# A nanobody against the helices of YfcL

The starting design was a nanobody (VHH) modelled against a helical face of the YfcL protein from Agaribacter.

Target sequence: MILKPPFEQYLQDKEAFLDGFIDAGSEQELFAASYIHGHLSLVAANVFGLAETDTNGDVNAKYIERFTAELTTSIDDAINDKELLGDDINDVKDMLKRMFLK

Starting nanobody: EVQLQASGGGLVQAGGSLRLSCAASGRTSGALLWAWFRQAPGKEREFVTAILTPLGLTSYTDSVKGRFTISRDNAKNTVYLEMNSLKPEDTAVYYCATGTGNTGDAVYDPSNYDYWGQGTQVTVSS

A model of the two together, with the target as the first chain:
């Protein structure tokens, strides 16, 4: 019985959401989606590696939580390090809301 | 296991303000999504607002936008709801809730939250 999609499918869905802006997004949306995709790729590789070694039960929920936390932390760190500035911060945060908050 | 304690409710006149608090204790690692719901007499529990940590991304139901503000103090493991310009239709028991991560779906669905506070009564008189 599957109550939620597997973690792997969850990641693919988030990647597909971001990929949708390549051809159809505004300049701001394309930038934000591309920026988030860079962070997502790195975070997903780390979390997926942990998921492969975990023998506990409800693995999907645990790794969705960890992925979300690590992604938002990765972007927060970039803001604190001045990598992302000004209106770009707002554009990225708006895209994150669309990904995780409806 | 997370325990949530909501407080700060009371009786206020229309147009007034209140600040609700939701203090969390226990193991809060992984509790990234925090929300306030409310339930008026004879109605189903309804979504009010949520915050996703650590970036502080927020969502609000339309009826409270511009009047209510959710925030979180990570150092105190406490979530707040600042309520301004209160109306009689805001009268309800307000519940705080947190999700543990098997809830990649809509934030307005109560089934996505694993831990709930006991609620605090807000009453707005005309």
């Amino acid at each position: 019985m599957i109550l939620k999609p597997p973690f792997e499918q969850y990641l693919q869905d988030k990647e597909a959401f971001l990929d949708g802006f390549i051809d159809a997004g505004s300049e701001q949306e394309l930038f934000a989606a591309s920026y988030i995709h860079g962070h997502l790729s790195l975070v997903a590789a780390n979390v997926f590696g942990l998921a492969e070694t975990d023998t506990n039960g409800d693995v999907n929920a645990k790794y969705i939580e960890r992925f979300t936390a690590e992604l938002t932390t990765s972007i927060d760190d970039a803001i604190n390090d001045k990598e992302l500035l000004g209106d770009d911060i707002n554009d990225v945060k708006d895209m994150l809301k669309r990904m995780f908050l409806k | 296991e997370v325990q949530l304690q909501a407080s700060g409710g009371g009786l206020v006149q229309a147009g007034g303000s209140l600040r609700l608090s939701c203090a969390a204790s226990g193991r809060t690692s992984g509790a990234l999504l925090w929300a306030w719901f409310r339930q008026a007499p004879g109605k189903e529990r309804e979504f009010v607002t949520a915050i996703l940590t650590p970036l502080g991304l927020t969502s609000y139901t339309d009826s409270v936008k511009g009047r209510f503000t959710i925030s979180r103090d990570n150092a105190k493991n406490t979530v707040y709801l600042e309520m301004n310009s209160l109306k009689p239709e805001d009268t309800a028991v307000y519940y705080c809730a947190t999700g543990t991560g098997n809830t990649g779906d809509a934030v307005y669905d109560p089934s996505n939250y694993d831990y709930w506070g006991q609620g605090t009564q807000v009453t707005v008189s005309s």

All structures were computed, and every change in binding reflects a prediction model's assessment of the interface rather than a measurement. Residues are numbered sequentially along each chain, without an antibody numbering scheme.

The binder's CDR2 loop supplied most of the initial contact. Its L52 lay against target T68, F100 and L101, while P54 and L55 met target T72, with L55 also reaching D76. Binder L57 rested on target K93, L96 and K97, and binder S59 on target L101. In CDR1, L32 covered target E65, T68 and A69. In CDR3, N102 touched target A61 and V107 touched target L101.

Each trial mutated the baseline, meaning the best design up to that point.

## CDR3 and the surface around target E65

Trial 1 changed T to R at position 100 and N to L at position 102, a pair predicted to be beneficial. Binder T100 had only grazed target A61 and E65, whereas R100 formed a salt bridge with E65. Binder residue 102 moved from target A61 to target F100, a natural hydrophobic partner for leucine, and binder L55 gained a backbone hydrogen bond to target K93. Either mutation could have been responsible, and both entered the baseline.

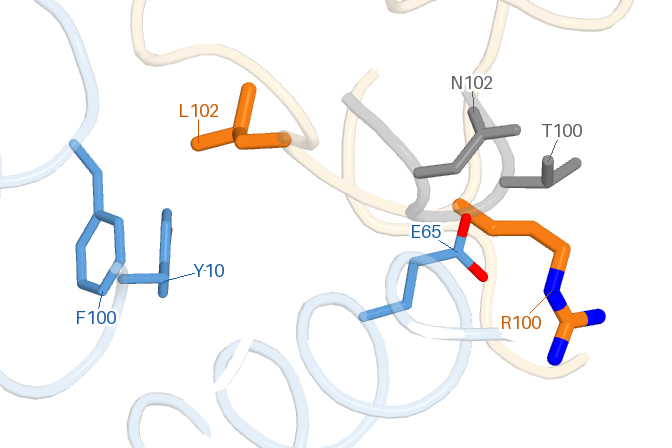
T to R at position 100 and N to L at position 102 near target Y10, E65 and F100, with the old binder laid onto the new pose (old side chains gray, new ones orange, target residues blue). Only one of the repeated predictions is pictured each time, with dashes for its possible hydrogen bonds; some don't hold up in repeat predictions, and the text doesn't count them.

Trial 2 combined T to V at position 103, D to Q at position 105, A to Q at position 106 and V to E at position 107. It was predicted to be strongly deleterious. Binder V103 added contact with target I64, and E107 hydrogen-bonded to the backbone of target K102. However, binder D105's salt bridge to target K14 vanished, as did binder L57's contact with target K97. Those losses may have outweighed the gains.

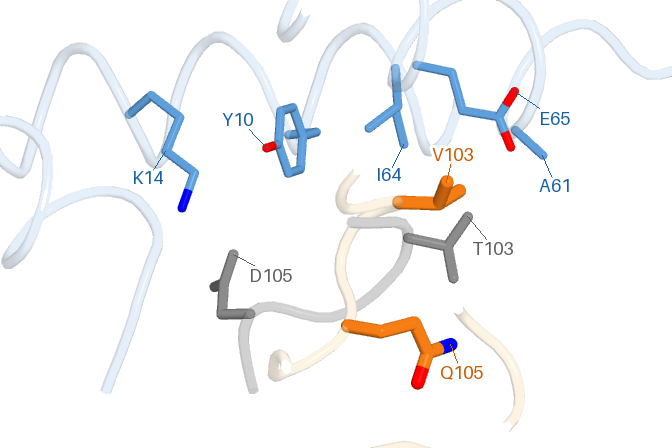
D to Q at position 105 and T to V at position 103, with target K14, A61 and I64.

In trial 3, G to S at position 101 with P to E at position 110 was predicted to be deleterious. The serine made fuller contact with target E65 than glycine had, and binder residue 110 had no lasting contact in either form. The contacts do not explain the decline, although the proline may have helped shape CDR3.

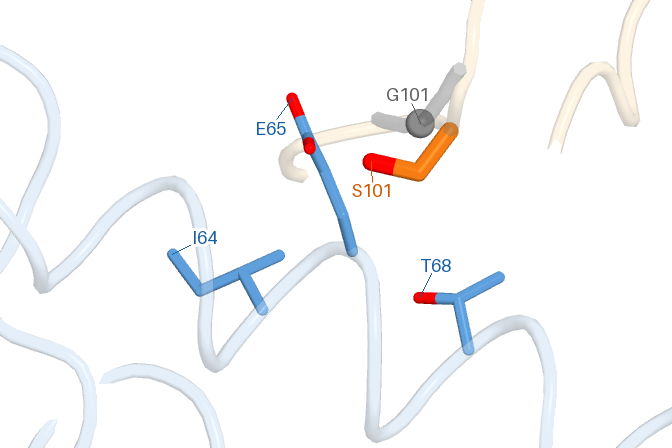
G to S at position 101, with target I64, E65 and T68.

## CDR2 and CDR3 across the helices

Trial 4 introduced P to N at position 54, L to A at position 55, G to S at position 101 and L to P at position 102. The set was predicted to be strongly deleterious, and the nanobody could no longer be placed reliably. It removed side chains that had covered target T72, I75, D76, K93 and F100, so lost packing is a plausible cause.

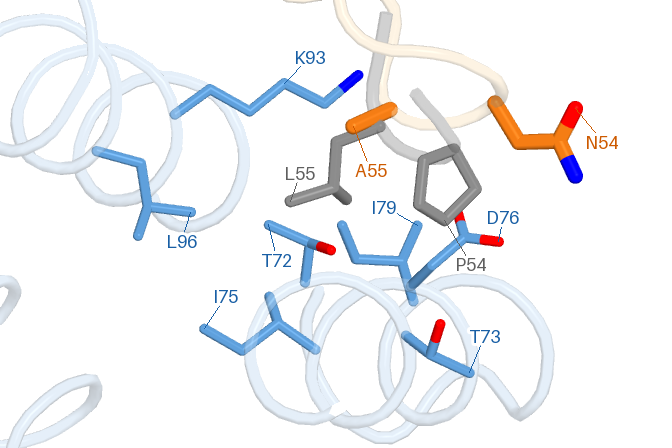
P to N at position 54 and L to A at position 55, laid onto the earlier pose beside target T72, I75, D76 and K93.

Trial 5 made G to D at position 56, L to I at position 57, G to S at position 101 and A to G at position 106. Together they were predicted to be beneficial. Binder I57 kept the leucine's contacts with target K93, L96 and K97 and added the hydrophobic target L101. Binder S101 settled against target E65, while positions 56 and 106 still had no stable partner.

Backbone hydrogen bonds also appeared from binder T58 to target K97 and from binder L102 to target Y10, and binder T103 shifted from target A61 to I64. Both loops may have seated better, and all four mutations were carried forward.

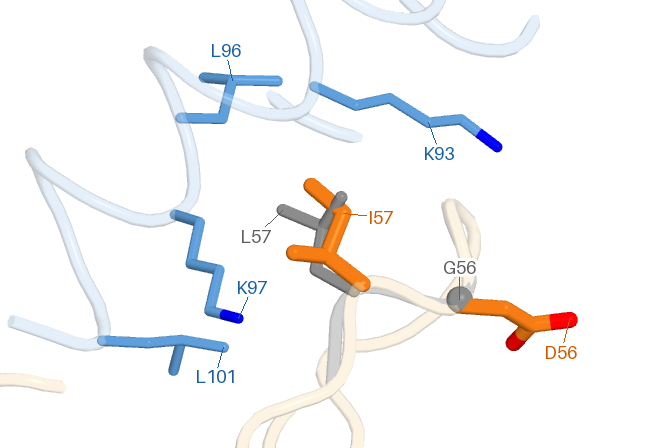
L to I at position 57 and G to D at position 56, with target K93, L96, K97 and L101.

Trial 6 tested L to F at position 52, L to I at position 55, R to K at position 100 and D to S at position 105. The prediction was strongly deleterious, with no dependable binding pose. A rigid ring may have fitted poorly where binder L52 had met target L101, but its effect cannot be separated from the others.

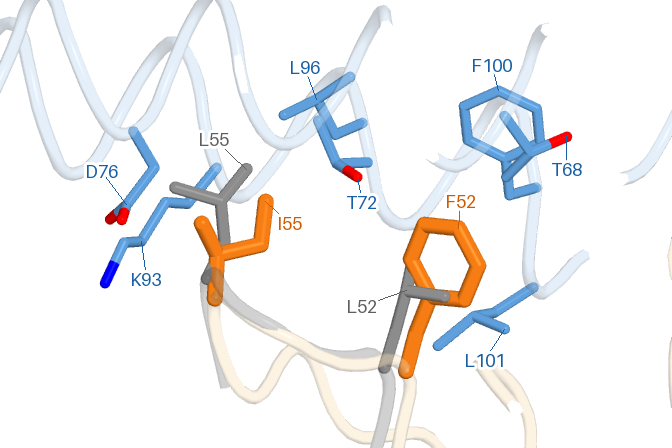
L to F at position 52 and L to I at position 55, with target T72, D76, F100 and L101.

Trial 7, P to Y at position 54 alone, was predicted to be strongly deleterious. Proline had contacted target T72 and D76, while the much larger tyrosine kept only T72. Proline also restricts the backbone, so it may have held the CDR2 turn in a shape suited to this helix.

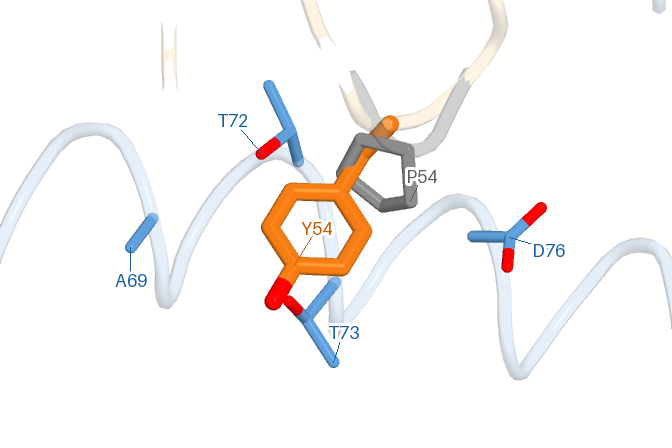
P to Y at position 54, with target A69, T72, T73 and D76.

For trial 8, T to L at position 58 and S to L at position 101 were predicted to be deleterious. Binder residue 58 kept its backbone hydrogen bond to target K97. The new leucine at 101 left target E65 and took over binder L102's contacts with target Y10 and F100, while L102 moved to target A61 and I64. Binder I57 also lost target K93. The neighbouring leucines may have competed for one hydrophobic site.

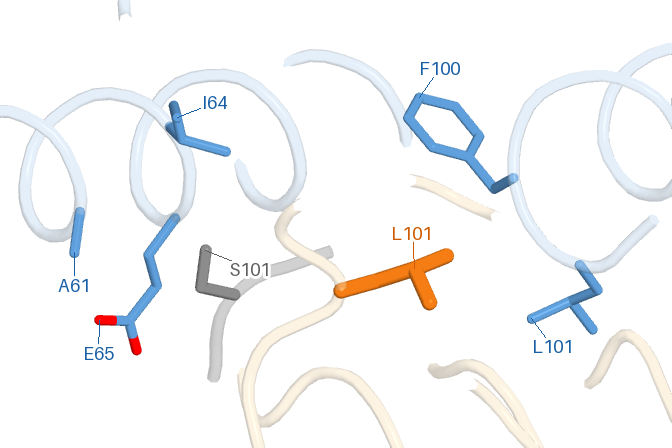
S to L at position 101, with target I64, E65, F100 and L101.

Trial 9 isolated L to I at position 55, which was predicted to be neutral. Isoleucine preserved the packing against target T72, I75, D76 and K93, though not the backbone hydrogen bond to K93. This suggests that hydrophobic bulk mattered more than that bond. The baseline kept leucine.

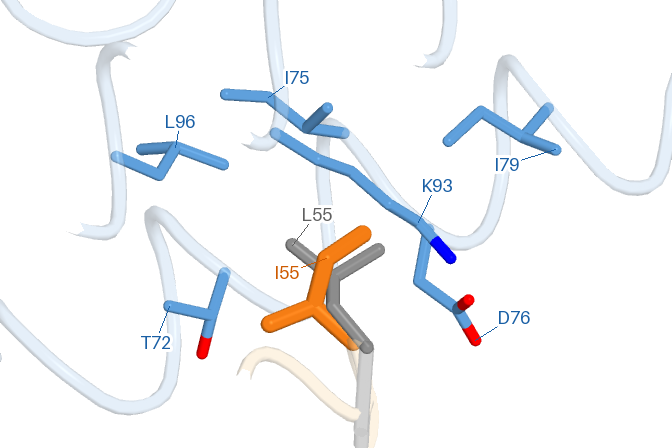
L to I at position 55, with target T72, I75, D76 and K93.

## CDR1 and its neighbouring loops

Trial 10 paired L to I at position 32 with R to S at position 100, and the predicted effect was neutral. Isoleucine covered target T68 and A69 as leucine had. The arginine lay against target E65 without a salt bridge in this baseline, and serine kept that contact while adding a hydrogen bond. A small polar partner for E65 thus seemed adequate, but neither mutation was retained.

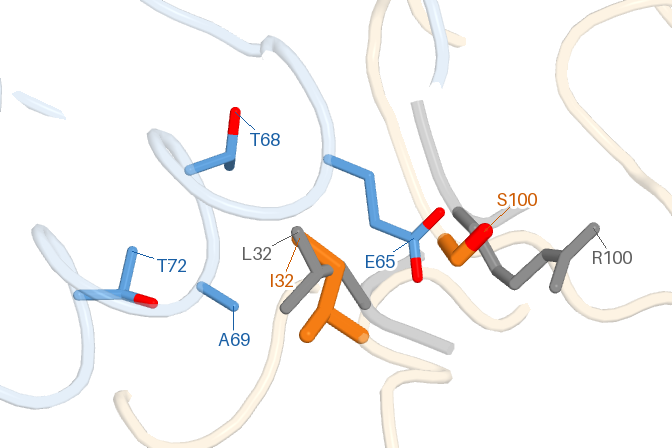
L to I at position 32 and R to S at position 100, with target E65, T68 and A69.

In trial 11, L to Y at position 33 and L to I at position 52 were predicted to be deleterious. Binder L33 had brushed target L101, but tyrosine found no consistent contact. Binder I52 still reached target L101, yet binder I57 and S59 both lost it, and I57 also lost target K93. The altered side chain shapes may have nudged CDR2 out of position.

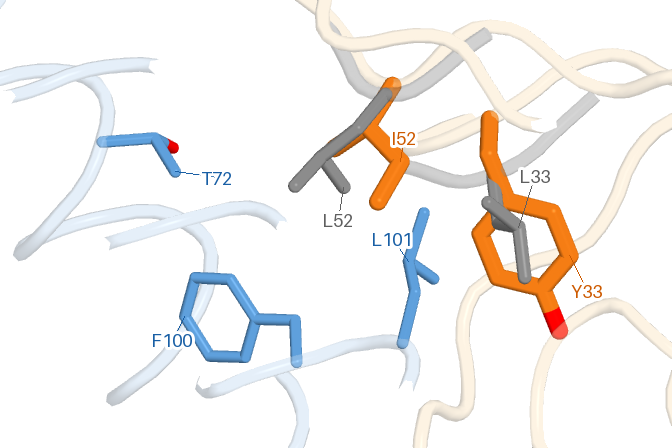
L to Y at position 33 and L to I at position 52, with target T72, F100 and L101.

Trial 12 brought together L to I at position 32, L to Y at position 55, D to H at position 105 and G to N at position 106. This was predicted to be strongly deleterious and left the pose uncertain. Of the replaced residues, L55 had been the most engaged, and tyrosine may have been too bulky for its place between the target helices. The other mutations could also have contributed.

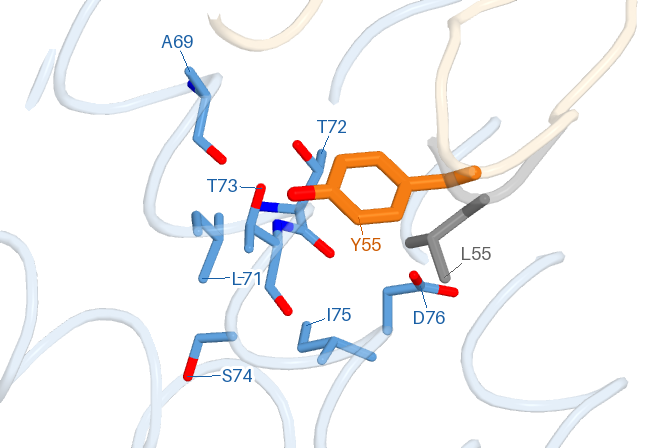
L to Y at position 55, laid onto the earlier pose beside target T72, I75 and D76.

Trial 13 changed L to I at position 33 and L to T at position 52, with a strongly deleterious predicted result. No reliable complex emerged for comparing contacts. Both leucines had been near target L101, and a smaller, more polar threonine would be expected to cover that hydrophobic residue less well.

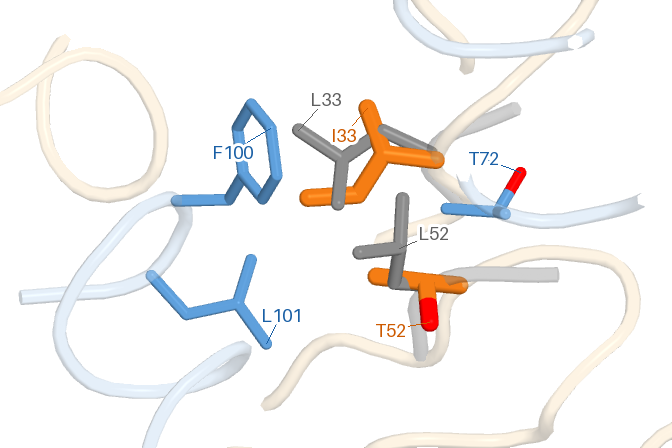
L to I at position 33 and L to T at position 52, laid onto the earlier pose beside target T72, F100 and L101.

Trial 14, L to Q at position 55 with T to V at position 58, was predicted to be strongly deleterious. The model could not settle on a placement. Binder T58 had bonded to target K97 through backbone, which valine could in principle preserve, while glutamine put a polar amide where leucine had packed against target I75. That made glutamine the likelier cause, though this pair alone could not establish it.

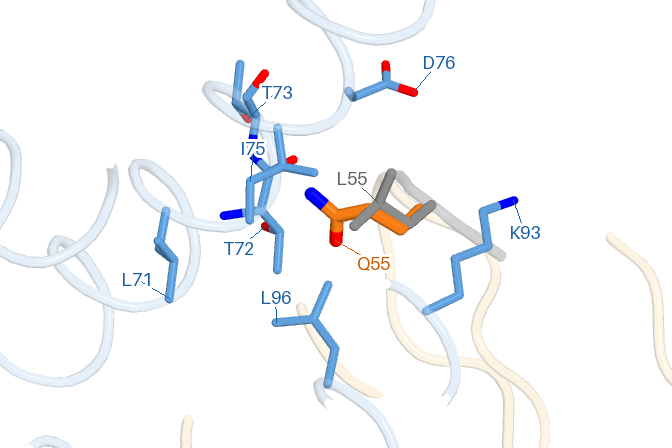
L to Q at position 55, laid onto the earlier pose beside target T72, I75, D76 and K93.

## The base of CDR3 and the target's hydrophobic patches

Trial 15 changed only G to A at position 99 and was predicted to be beneficial. Neither residue made sustained contact with the target, so direct contacts offer no explanation. Alanine allows fewer backbone conformations than glycine and may have steadied the start of CDR3. It joined the baseline.

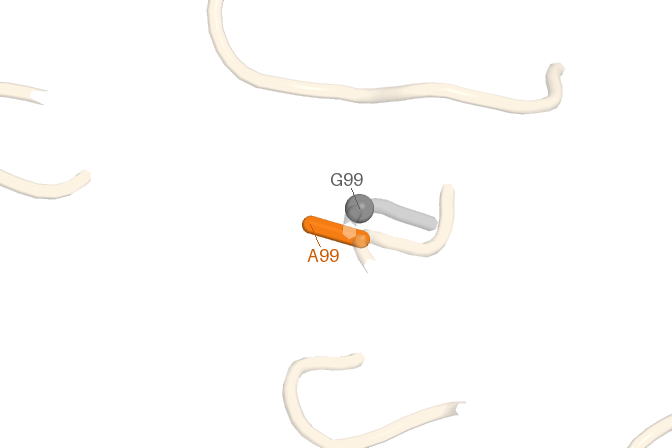
G to A at position 99, with no target residue close enough to draw.

In trial 16, L to F at position 102 was predicted to be deleterious. Phenylalanine kept the contacts with target T68 and F100 and the backbone hydrogen bond to target Y10. Around it, binder L32 lost target T68, and binder S101 and T103 lost target I64. New contacts formed, including a backbone hydrogen bond from binder T103 to target K14, but accommodating the ring apparently cost more than they returned.

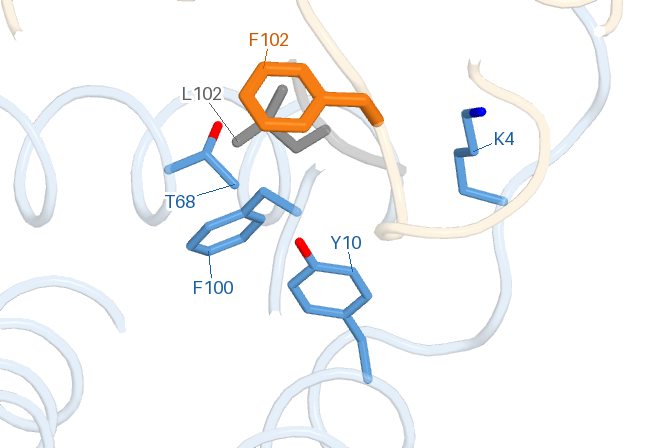
L to F at position 102, with target K4, Y10, T68 and F100.

Trial 17 made L to Q at position 55 by itself. It was predicted to be strongly deleterious, again without a trustworthy pose, so this mutation was enough to reproduce the outcome of trial 14. The site probably favored a nonpolar side chain because target I75 and the carbon portions of T72, D76 and K93 offered a hydrophobic surface, despite the charges nearby.

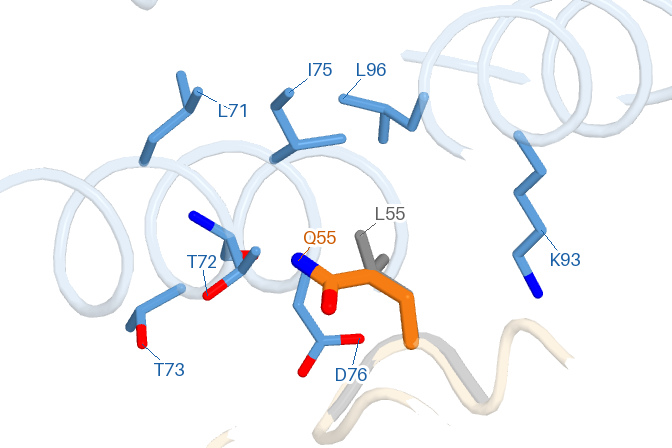
L to Q at position 55, laid onto the earlier pose near target T72, I75, K93 and L96.

Trial 18 combined I to L at position 57 with S to Y at position 101 and was predicted to be deleterious. The restored leucine no longer reached target L101, and binder T58 lost its backbone hydrogen bond to target K97, reversing gains seen in trial 5. The tyrosine kept target E65 but exchanged target I64 for K4 and A61. Either mutation could account for the decline.

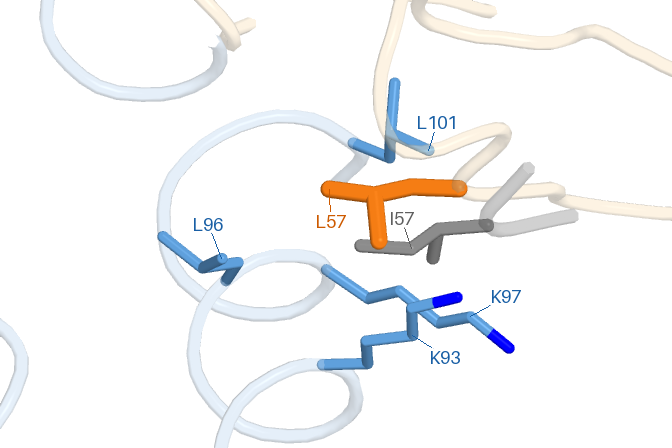
I to L at position 57, with target K93, L96, K97 and L101.

Trial 19, L to F at position 33, was predicted to be neutral. Where leucine had only skimmed target L101, phenylalanine pressed against target T68, F100 and L101. Meanwhile, binder L102 lost target T68 and F100 and its hydrogen bond to target Y10. One hydrophobic residue seemed to have replaced another on the same patch, and the mutation was not kept.

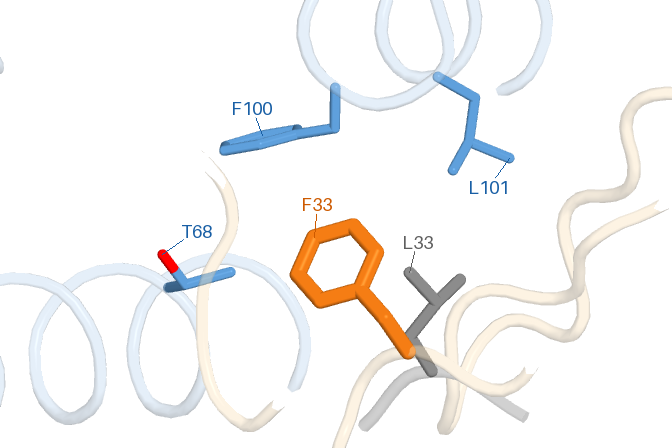
L to F at position 33, with target T68, F100 and L101.

## The whole interface

The best design was the baseline from trial 15, predicted to bind far better than the start. It carried the binder residues R100 and L102 from trial 1, then D56, I57, S101 and G106 from trial 5, and finally A99.

Final nanobody: EVQLQASGGGLVQAGGSLRLSCAASGRTSGALLWAWFRQAPGKEREFVTAILTPLDITSYTDSVKGRFTISRDNAKNTVYLEMNSLKPEDTAVYYCATARSLTGDGVYDPSNYDYWGQGTQVTVSS

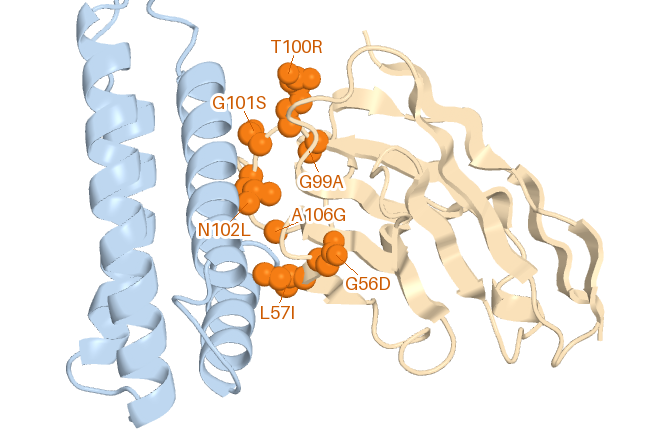
The final complex, with the target pale blue, the binder pale orange and side chains that differ from the start as orange spheres.

For this target, the predictions favored a compact, largely aliphatic CDR2. The clearest preferences were proline at binder position 54, against target T72 and D76, and leucine or isoleucine at 55, between target I75 and K93. Leucine at binder position 52 and isoleucine at 57 suited target L101, although that evidence came only from combined mutations.

In CDR3, the predictions favored alanine at 99 and leucine at 102, the latter against target T68 and F100. With less certainty, they supported arginine or serine at binder position 100 to face target E65, and a small serine at 101. In CDR1, leucine or isoleucine at 32 covered target T68 and A69.

The predictions argued against glutamine at binder position 55, tyrosine at 54 and phenylalanine at 102, and more tentatively against replacing binder L52 or enlarging binder S101. Extra bulk near target F100 tended to displace existing contacts, so the favored binder covered that patch with moderately sized hydrophobic side chains that left room for one another.